The target is ribose-5-phosphate isomerase from the bacterial candidate phyla. Its binding site combines strand and helix surfaces, which offer hydrophobic and polar side chains, with loops rich in acidic residues.

The target sequence is: MNIYLAADHGGFKLKEHLENILSSENHEIVDLGPATTDPIDDYPDFAFSVAQAVANEKDSLGLLLCRSGQGVCVVANKIAGVRAAVAWNEEVARAGRRDDHINVLCLPSDYVSQKEAEKIVQAWLNAKPGQDERYMRRLEKIKAIEEHSKNY

The starting design, a 67-residue helical minibinder, is: SDSPADEELKEEMRKVMFKAGFKIIKKRTKLKPEEVAPIVEELVEKVKKGELTVDEFWRAVIDVANQ

The predicted pose of the binder on its target:
């Protein structure tokens, strides 16, 4: 499974840590940057890149690390086909994957430790996208909203 | 209509697309950097000319990466 990964300067150390762990676990990690810290970086740039890759590759996932995680989540959700969420604990990540098929996970690097981040990511990756009819109906409504099908 | 500020923003976004497209293809193929750069540069230029949409650019990048 391909996992597209990026961070701003505030999430850079966490990105490097998670990349090392995930690479050792038989995931193909595509690091979209930055390779070094840049205190004036622009989080929309890398959030856009990750979200676009995920939207255009079936069965891929994205992982975004930013100080609060909120801005990267906003940007990712502007891309049709992406369902991004900020997760600050294991259950939030697990539920987001199971219930809402979150395909881009946003970690708030200022508010979670490296150990917590590992557990959050693992909970998300190990969760199975739920196929319950109720949840699938909601996902179809989200897709319709993205496609502006209301313009009939 | 495109203002000078809008064109500057578009150029910044095209640079983002080039950097990410290069990283994706380089990571996922056996191609050398000198082989990857011209591929991505051509795709970015087509976006600039309006010959590809942004979505078509990313699909093309992923298609190359899967070869």
């Amino acid at each position: 499974m391909n996992i597209y990964l990026a961070a701003d300067h505030g999430g850079f150390k966490l990105k490097e840590h998670l990349e090392n762990i995930l690479s050792s676990e038989n995931h193909e990690i595509v690091d979209l940057g930055p390779a070094t810290t840049d205190p004036i970086d622009d989080y929309p740039d890398f959030a856009f890149s990750v979200a676009q890759a995920v939207a255009n590759e079936k069965d891929s996932l994205g992982l975004l690390l930013c100080r609060s995680g909120q801005g990267v989540c906003v940007v990712a959700n502007k891309i049709a086909g992406v369902r991004a969420a900020v997760a600050w604990n294991e259950e939030v990540a697990r539920a987001g994957r199971r219930d809402d098929h979150i395909n881009v996970l946003c970690l708030p690097s200022d508010y979670v430790s490296q150990k917590e981040a590992e557990k959050i990511v693992q909970a998300w990756l190990n969760a199975k996208p739920g196929q319950d009819e109720r949840y699938m109906r909601r996902l179809e409504k989200i897709k319709a909203i993205e496609e502006h099908s209301k313009n009939y | 209509s495109d203002s000078p500020a809008d064109e500057e923003l578009k150029e910044e976004m095209r640079k983002v697309m080039f950097k990410a497209g290069f990283k994706i293809i380089k990571k996922r193929t056996k191609l050398k950097p000198e082989e990857v750069a011209p591929i991505v540069e051509e795709l970015v230029e087509k976006v600039k000319k309006g010959e590809l949409t942004v979505d078509e650019f990313w699909r093309a990048v992923i298609d190359v990466a899967n070869q």

On the target, Tyr4, Val30 and Leu32 form a hydrophobic patch, a helix presents Asp45, Phe48, Ser49, Gln52 and Asn56, and loops supply Asp38, Asp41, Asp42 and Glu57. The binder meets them with its first and third helices. All structures and binding effects described here come from computational prediction, and none has been measured in a laboratory. Each trial alters the current lead, which at first is the starting design.

What does K23R do in the binder's first helix?

Computed binding stays level. Lys23 hydrogen-bonds to the backbone of target Leu32 and rests against that residue, and arginine does both as well, so either long, basic side chain seems to serve. Binder Arg59 loses its packing against target Asn56. The starting design remains the current lead.

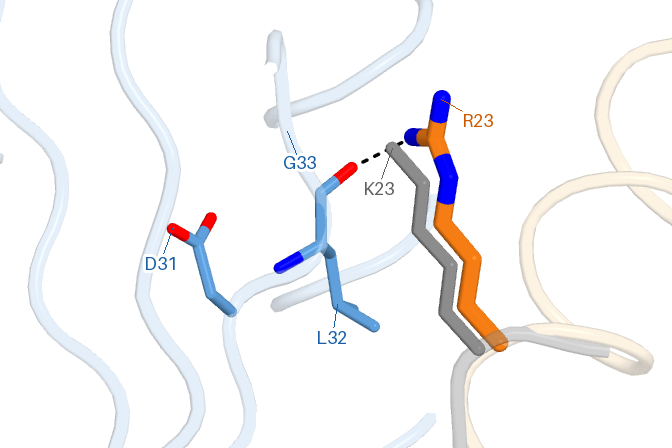
K23R is shown with target Asp31, Leu32 and Gly33, with the old side chain gray, the new one orange and target residues blue. Dashes in these pictures mark polar contacts in a single prediction; only those that persist from model to model count as bonds in the text.

How does the design respond to D55N, in the third helix?

Predicted affinity increases. Asp55 only grazes target Gln52 and Asn56, whereas Asn55 hydrogen-bonds to Asn56. An amide can donate a hydrogen bond as well as accept one, which probably explains the gain, even though binder Arg59 again packs less against Asn56. D55N is carried forward.

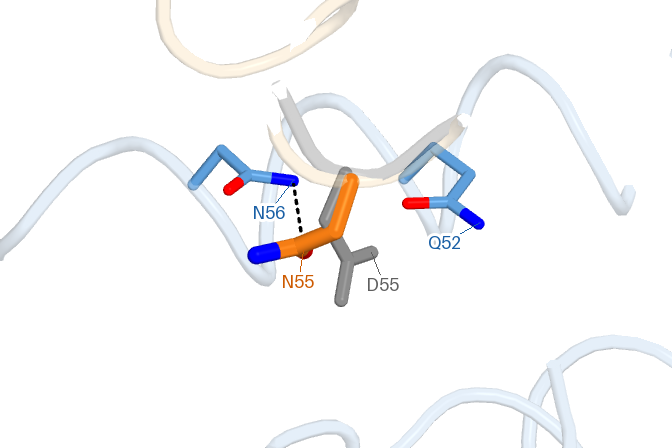
D55N appears beside target Gln52 and Asn56.

What happens when E12R reverses a charge in the first helix?

The modelled interface improves, and this variant becomes the current lead. Glu12 has no consistent partner, and Arg12 just brushes target Asp42. So faint a contact explains little, but replacing a negative charge near an acidic loop plausibly eases repulsion.

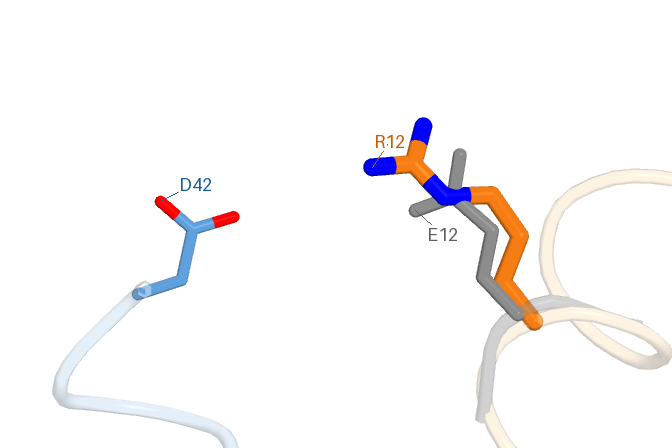
E12R is drawn with target Asp42.

Does R59K, in the third helix, make a difference?

The substitution is predicted to be harmless, but brings no gain and is not kept. Arg59 hydrogen-bonds to target Asn56, while lysine lies against that residue without the bond. This particular hydrogen bond therefore looks dispensable.

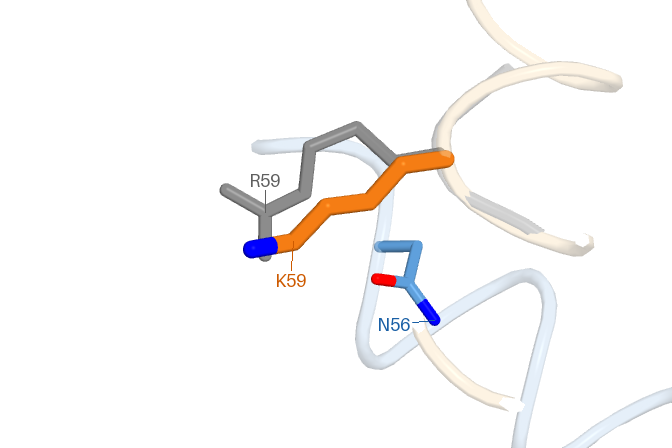
R59K is shown next to target Asn56.

What comes of combining V16K/R28T/N55Q?

Computed binding goes down sharply, and the variant, with no reliable placement on the target, is dropped. In the current lead, Val16 rests on target Asp45 and Asn55 bonds to target Asn56. Binder Arg28, in the first helix, hydrogen-bonds to target Tyr4, lies against Glu28 and Val30, and forms a salt bridge with Glu57. Threonine is probably too short for that role, but any of the substitutions could contribute.

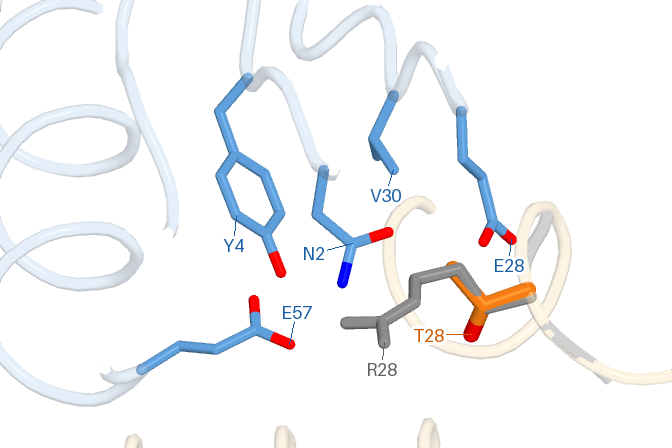
R28T is laid onto the earlier design's pose, among target Asn2, Tyr4, Glu28, Val30 and Glu57.

How does I24L/R59L/I62Y fare across the first and third helices?

It is predicted to bind far worse and is discarded. Beforehand, binder Ile24 sits on target Tyr4, Val30 and Leu32, Arg59 bonds to Asn56, and Ile62 touches Glu57. Altered branching at 24 or a bulky ring at 62 might spoil the fit, but the new complex is too uncertain to tell.

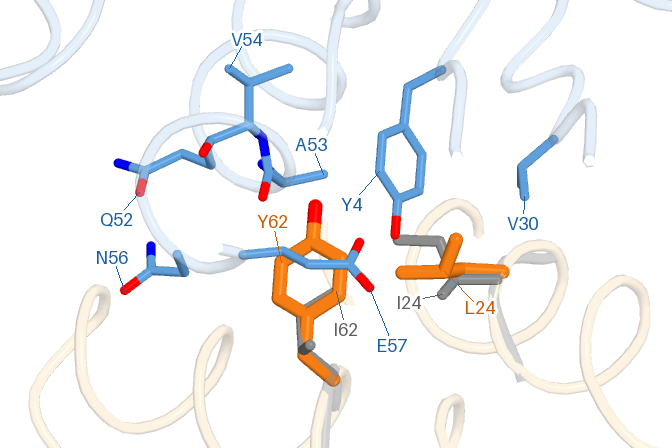
I62Y and I24L are overlaid on the earlier pose, with target residues including Tyr4, Val30, Asn56 and Glu57.

What does R59L do by itself?

Predicted affinity decreases, so Arg59 stays. Leucine trades the hydrogen bond to target Asn56 for simple packing. Lysine makes the same trade without penalty, which suggests that positive charge or polarity is what matters here.

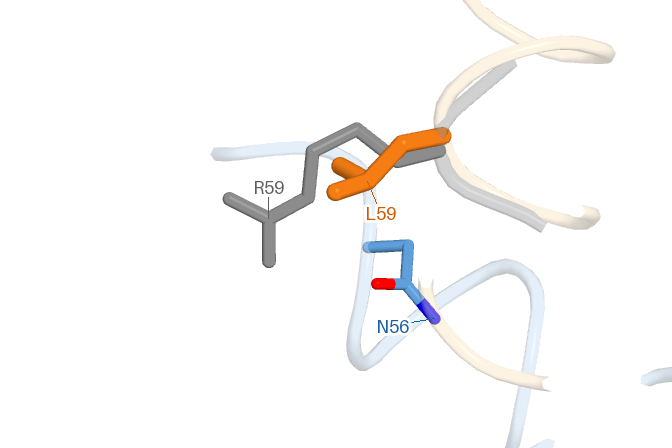
R59L is pictured with target Asn56.

What is the effect of I24L/K27R/R28I, all in the first helix?

The modelled interface deteriorates severely, leaving no trustworthy pose, and the current lead stands. The original Ile24, Lys27 and Arg28 all meet target Val30, and Arg28 also reaches Tyr4 and Glu57 with polar contacts that isoleucine cannot make. I24L has now appeared in two heavy losses, but never alone, so its share is unknown.

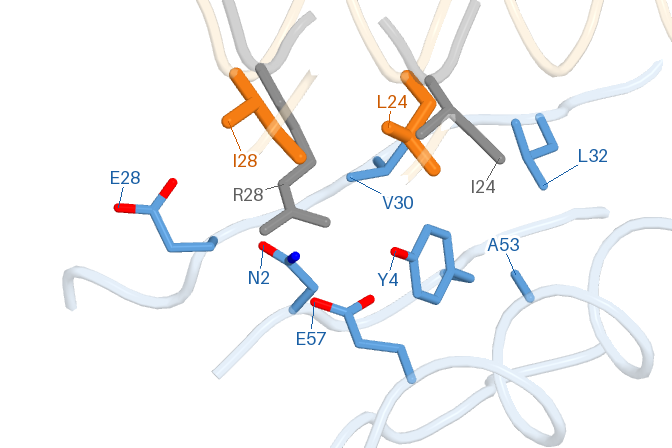
R28I and I24L are shown with target residues including Tyr4, Val30, Leu32 and Glu57.

What if R28E is the only substitution?

It is predicted to be very harmful and is rejected. The arginine's hydrogen bond to target Tyr4, salt bridge with Glu57 and packing all disappear. The new glutamate also lies near the target's own Glu28, so repulsion probably adds to the loss.

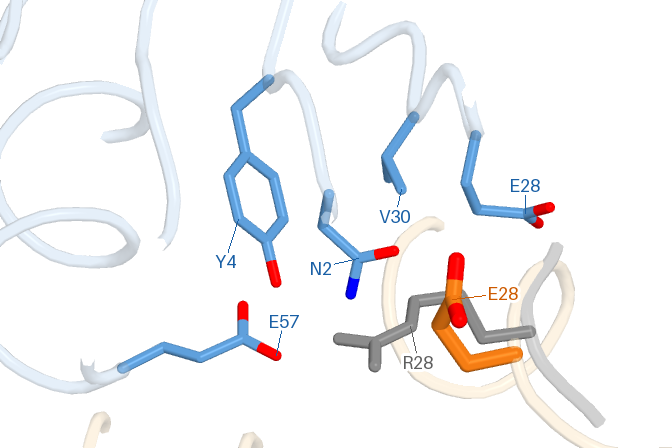
Binder R28E is drawn among target Asn2, Tyr4, Glu28, Val30 and Glu57.

How does the smaller side chain of V16A affect the first helix's contact?

Computed binding goes down, and Val16 is retained. Alanine still touches target Asp45, and binder Val54 gains packing against target Phe48, so the contacts alone do not explain the result. Valine may simply fill the space more completely.

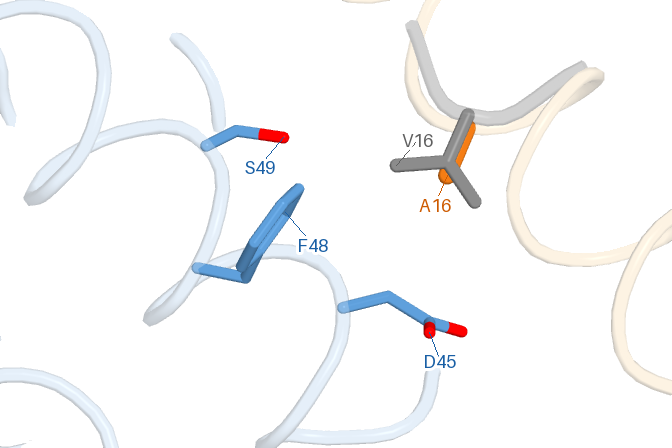
V16A appears with target Asp45, Phe48 and Ser49.

What follows when R12N puts a neutral residue at binder position 12?

Predicted affinity is essentially unchanged, and Arg12 stays. Asparagine gives up the light touch on target Asp42 and finds no regular partner. The earlier gain from E12R thus probably owes more to removing glutamate than to adding arginine.

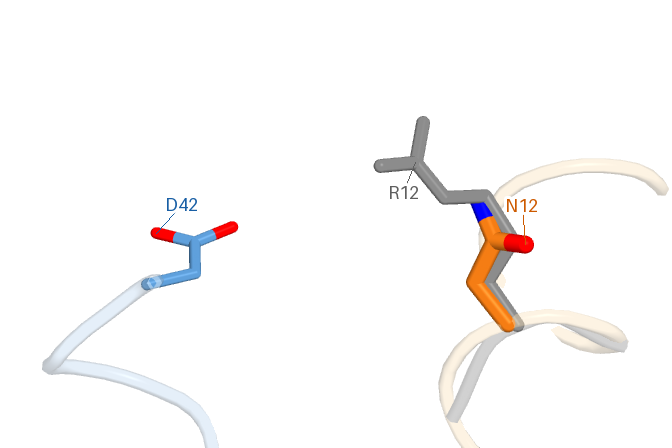
R12N is shown with target Asp42.

Where does R28M/N55D/W58F leave the design?

The modelled interface is about as good as before, and the current lead is kept. Met28 lacks arginine's polar bonds but rests on target Asn2 and Val30. Asp55 loses the hydrogen bond to target Asn56. In the third helix, Phe58 keeps tryptophan's contacts with target Phe48, Gln52 and Asn56, though not Ser49. Binder Val16 and Val54 now pack against Phe48, and Val54 against Gln52 too. Added packing may offset the lost bonds, and in this setting position 28 evidently manages without a salt bridge.

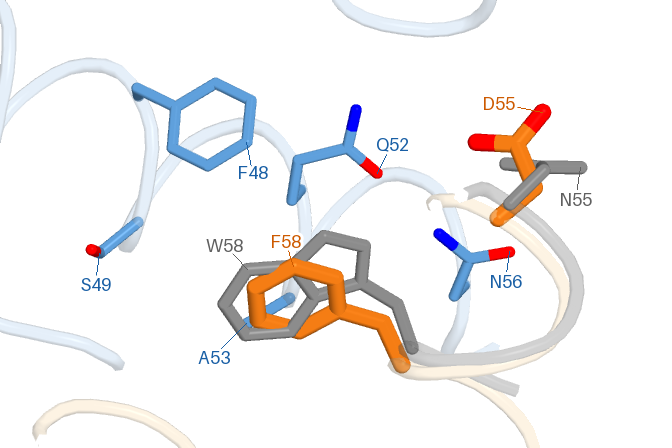
W58F and N55D are drawn with target Phe48, Ser49, Gln52, Ala53 and Asn56.

What is the result of P38A/V54A/W58F?

The set is predicted to be helpful, and all three substitutions enter the current lead. Position 38, in the second helix, has no lasting target contact before or after, and position 54 still only skims target Phe48 and Gln52. Phe58 packs against those two while giving up tryptophan's contacts with Ser49 and Asn56, and binder Asn55 gains a hydrogen bond to Gln52. Smaller side chains may let the third helix settle differently, but no single substitution can be credited.

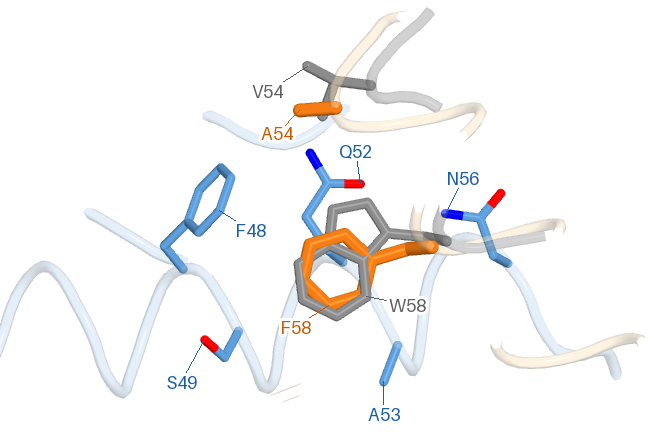
W58F and V54A appear with target Phe48, Ser49, Gln52, Ala53 and Asn56.

How does R28K compare with the current lead?

It is predicted to bind about equally well and is not adopted. Lysine preserves the packing on target Val30 and the salt bridge with Glu57, but not the hydrogen bond to Tyr4. Binder Asn66 gains a hydrogen bond to Glu57, which may help compensate.

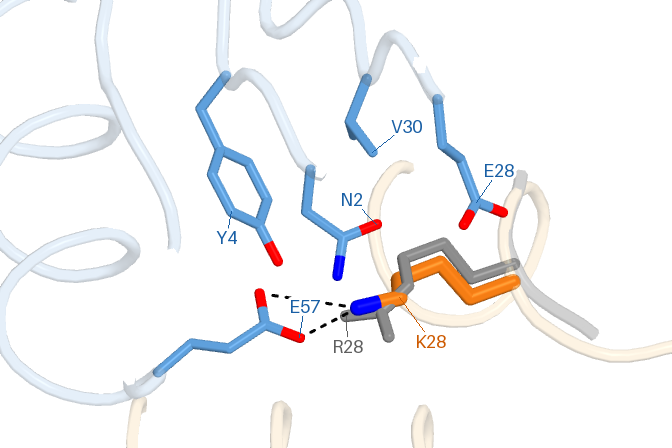
R28K is shown among target Asn2, Tyr4, Glu28, Val30 and Glu57.

What does M17P/R28Q/F58E bring?

Predicted affinity decreases steeply, no dependable complex emerges, and the variant is set aside. Binder Met17 only grazes target Phe48, but proline there could distort the first helix. Gln28 cannot form arginine's salt bridge with target Glu57, and Glu58 puts a charge where a ring covers target Phe48 and Gln52. These possible causes cannot be separated.

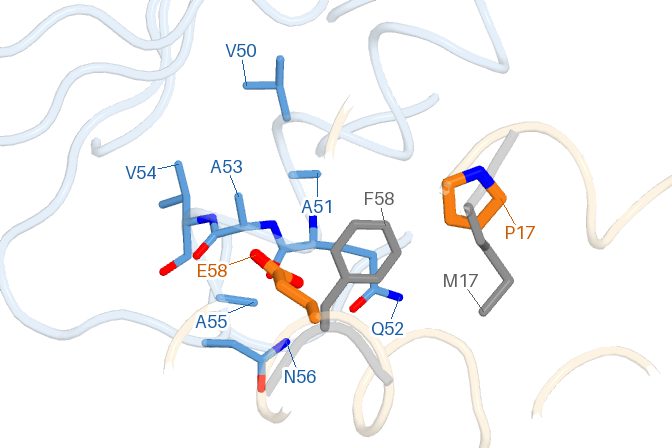
F58E and M17P are laid onto the earlier pose, beside target residues Val50 through Asn56.

And how does K27Y/A54H/F58L turn out?

Computed binding goes far down, with no credible bound arrangement, so nothing is kept. In the current lead, Lys27 lies on target Val30, while Ala54 lightly and Phe58 more fully touch target Phe48 and Gln52. New rings at 27 and 54 might crowd the interface, and leucine lacks an aromatic face, but the individual effects are unresolved.

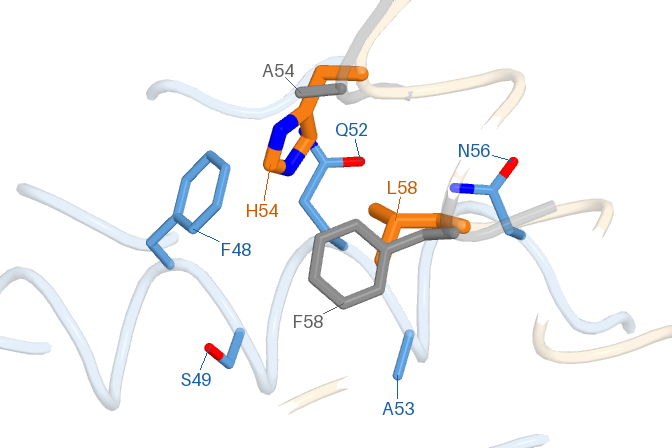
F58L and A54H are overlaid on the earlier pose, with target Phe48, Ser49, Gln52, Ala53 and Asn56.

What does A20E do in the first helix?

The modelled interface deteriorates markedly, so Ala20 stays. Alanine makes glancing contact with target Leu32 and Ser49. Glutamate packs against Ser49 and hydrogen-bonds to it, but brings its charge close to target Asp41. Although binder Ile62 gains contact with target Ala53, Ile24 loses Tyr4 and Lys27 loses Val30. Repulsion and disturbed packing apparently outweigh the new bond.

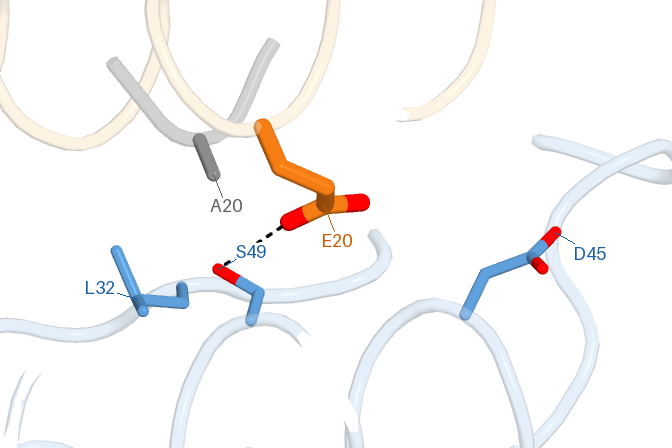
A20E is drawn with target Leu32, Asp45 and Ser49.

How does the target's hydrophobic patch receive I24W?

The variant is predicted to bind much worse and is not retained. Ile24 nestles against target Tyr4 and Leu32, whereas with tryptophan the binder cannot be placed with confidence. The large indole probably does not fit, hydrophobic though it is.

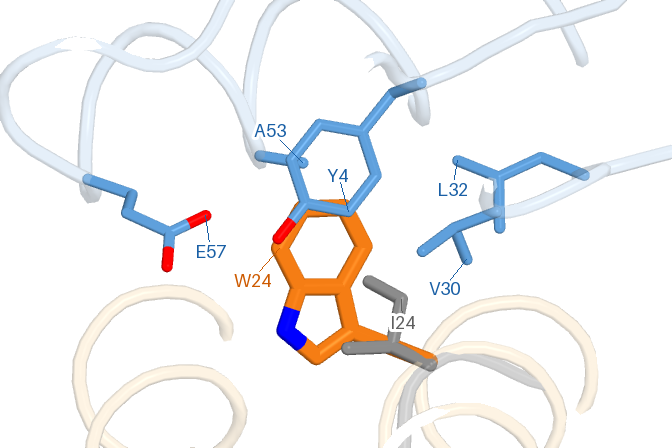
I24W is laid onto the earlier pose, among target Tyr4, Val30, Leu32, Ala53 and Glu57.

What does R28E do now that the current lead carries P38A/V54A/W58F?

It is again predicted to be harmful, though less severely, and Arg28 stays. The contacts with target Tyr4, Val30 and Glu57 vanish, and the glutamate once more sits near target Glu28. A loss in both backgrounds supports the idea that this spot repels negative charge.

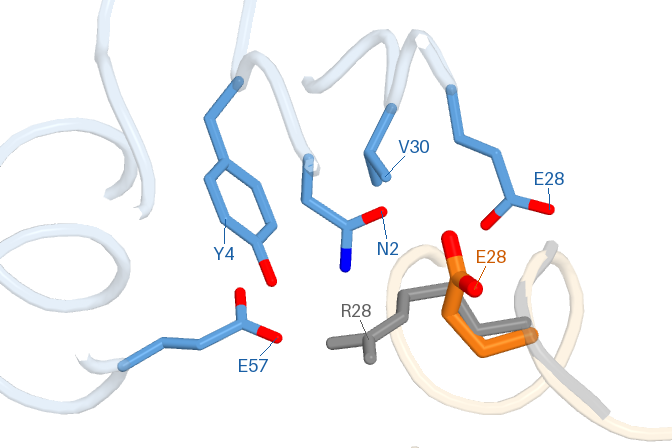
Binder R28E appears with target Asn2, Tyr4, Glu28, Val30 and Glu57.

The best design overall carries E12R/P38A/V54A/D55N/W58F. It is predicted to bind far better than the starting design, and its interface is modelled with confidence.

Its sequence is: SDSPADEELKERMRKVMFKAGFKIIKKRTKLKPEEVAAIVEELVEKVKKGELTANEFFRAVIDVANQ

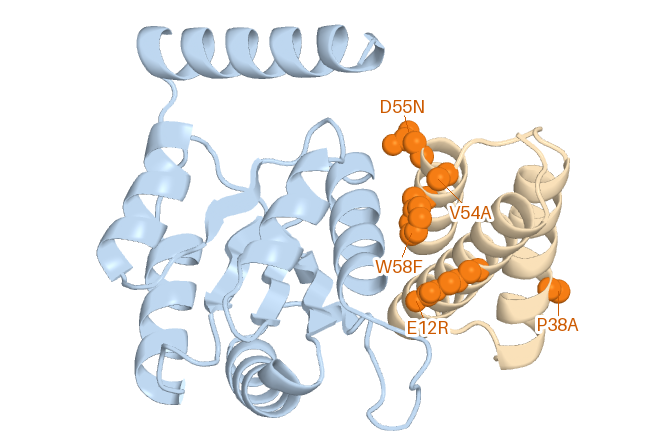
The whole final complex shows the target in pale blue and the binder in pale orange, with side chains that differ from the start as orange spheres.

Near this target's acidic residues, the predictions favor a first helix that presents basic or neutral side chains. In the final model, binder Arg12 forms salt bridges with target Asp42 and Asp45, and binder Lys19 with Asp38 and Asp41, although asparagine does as well at 12 in an earlier lead. Binder position 28 suits a long side chain that lies across target Val30. Arginine or lysine also pairs with Glu57, and methionine is tolerated in one combination.

For packing, the predictions favor binder Ile24 on target Tyr4 and Leu32, flanked by binder Lys23 and Lys27, with valine at 16 and a small alanine at 20. Along the target's helix, they favor binder Met13 and an aromatic residue at 58 against Phe48, asparagine at 55 bonding to Gln52 and Asn56, and a basic residue at 59 beside Asn56. Binder Ile62 completes this face against target Asn56 and Glu57.

The predictions argue against glutamate at binder positions 12, 20 and 28, tryptophan at 24, alanine at 16 and leucine at 59.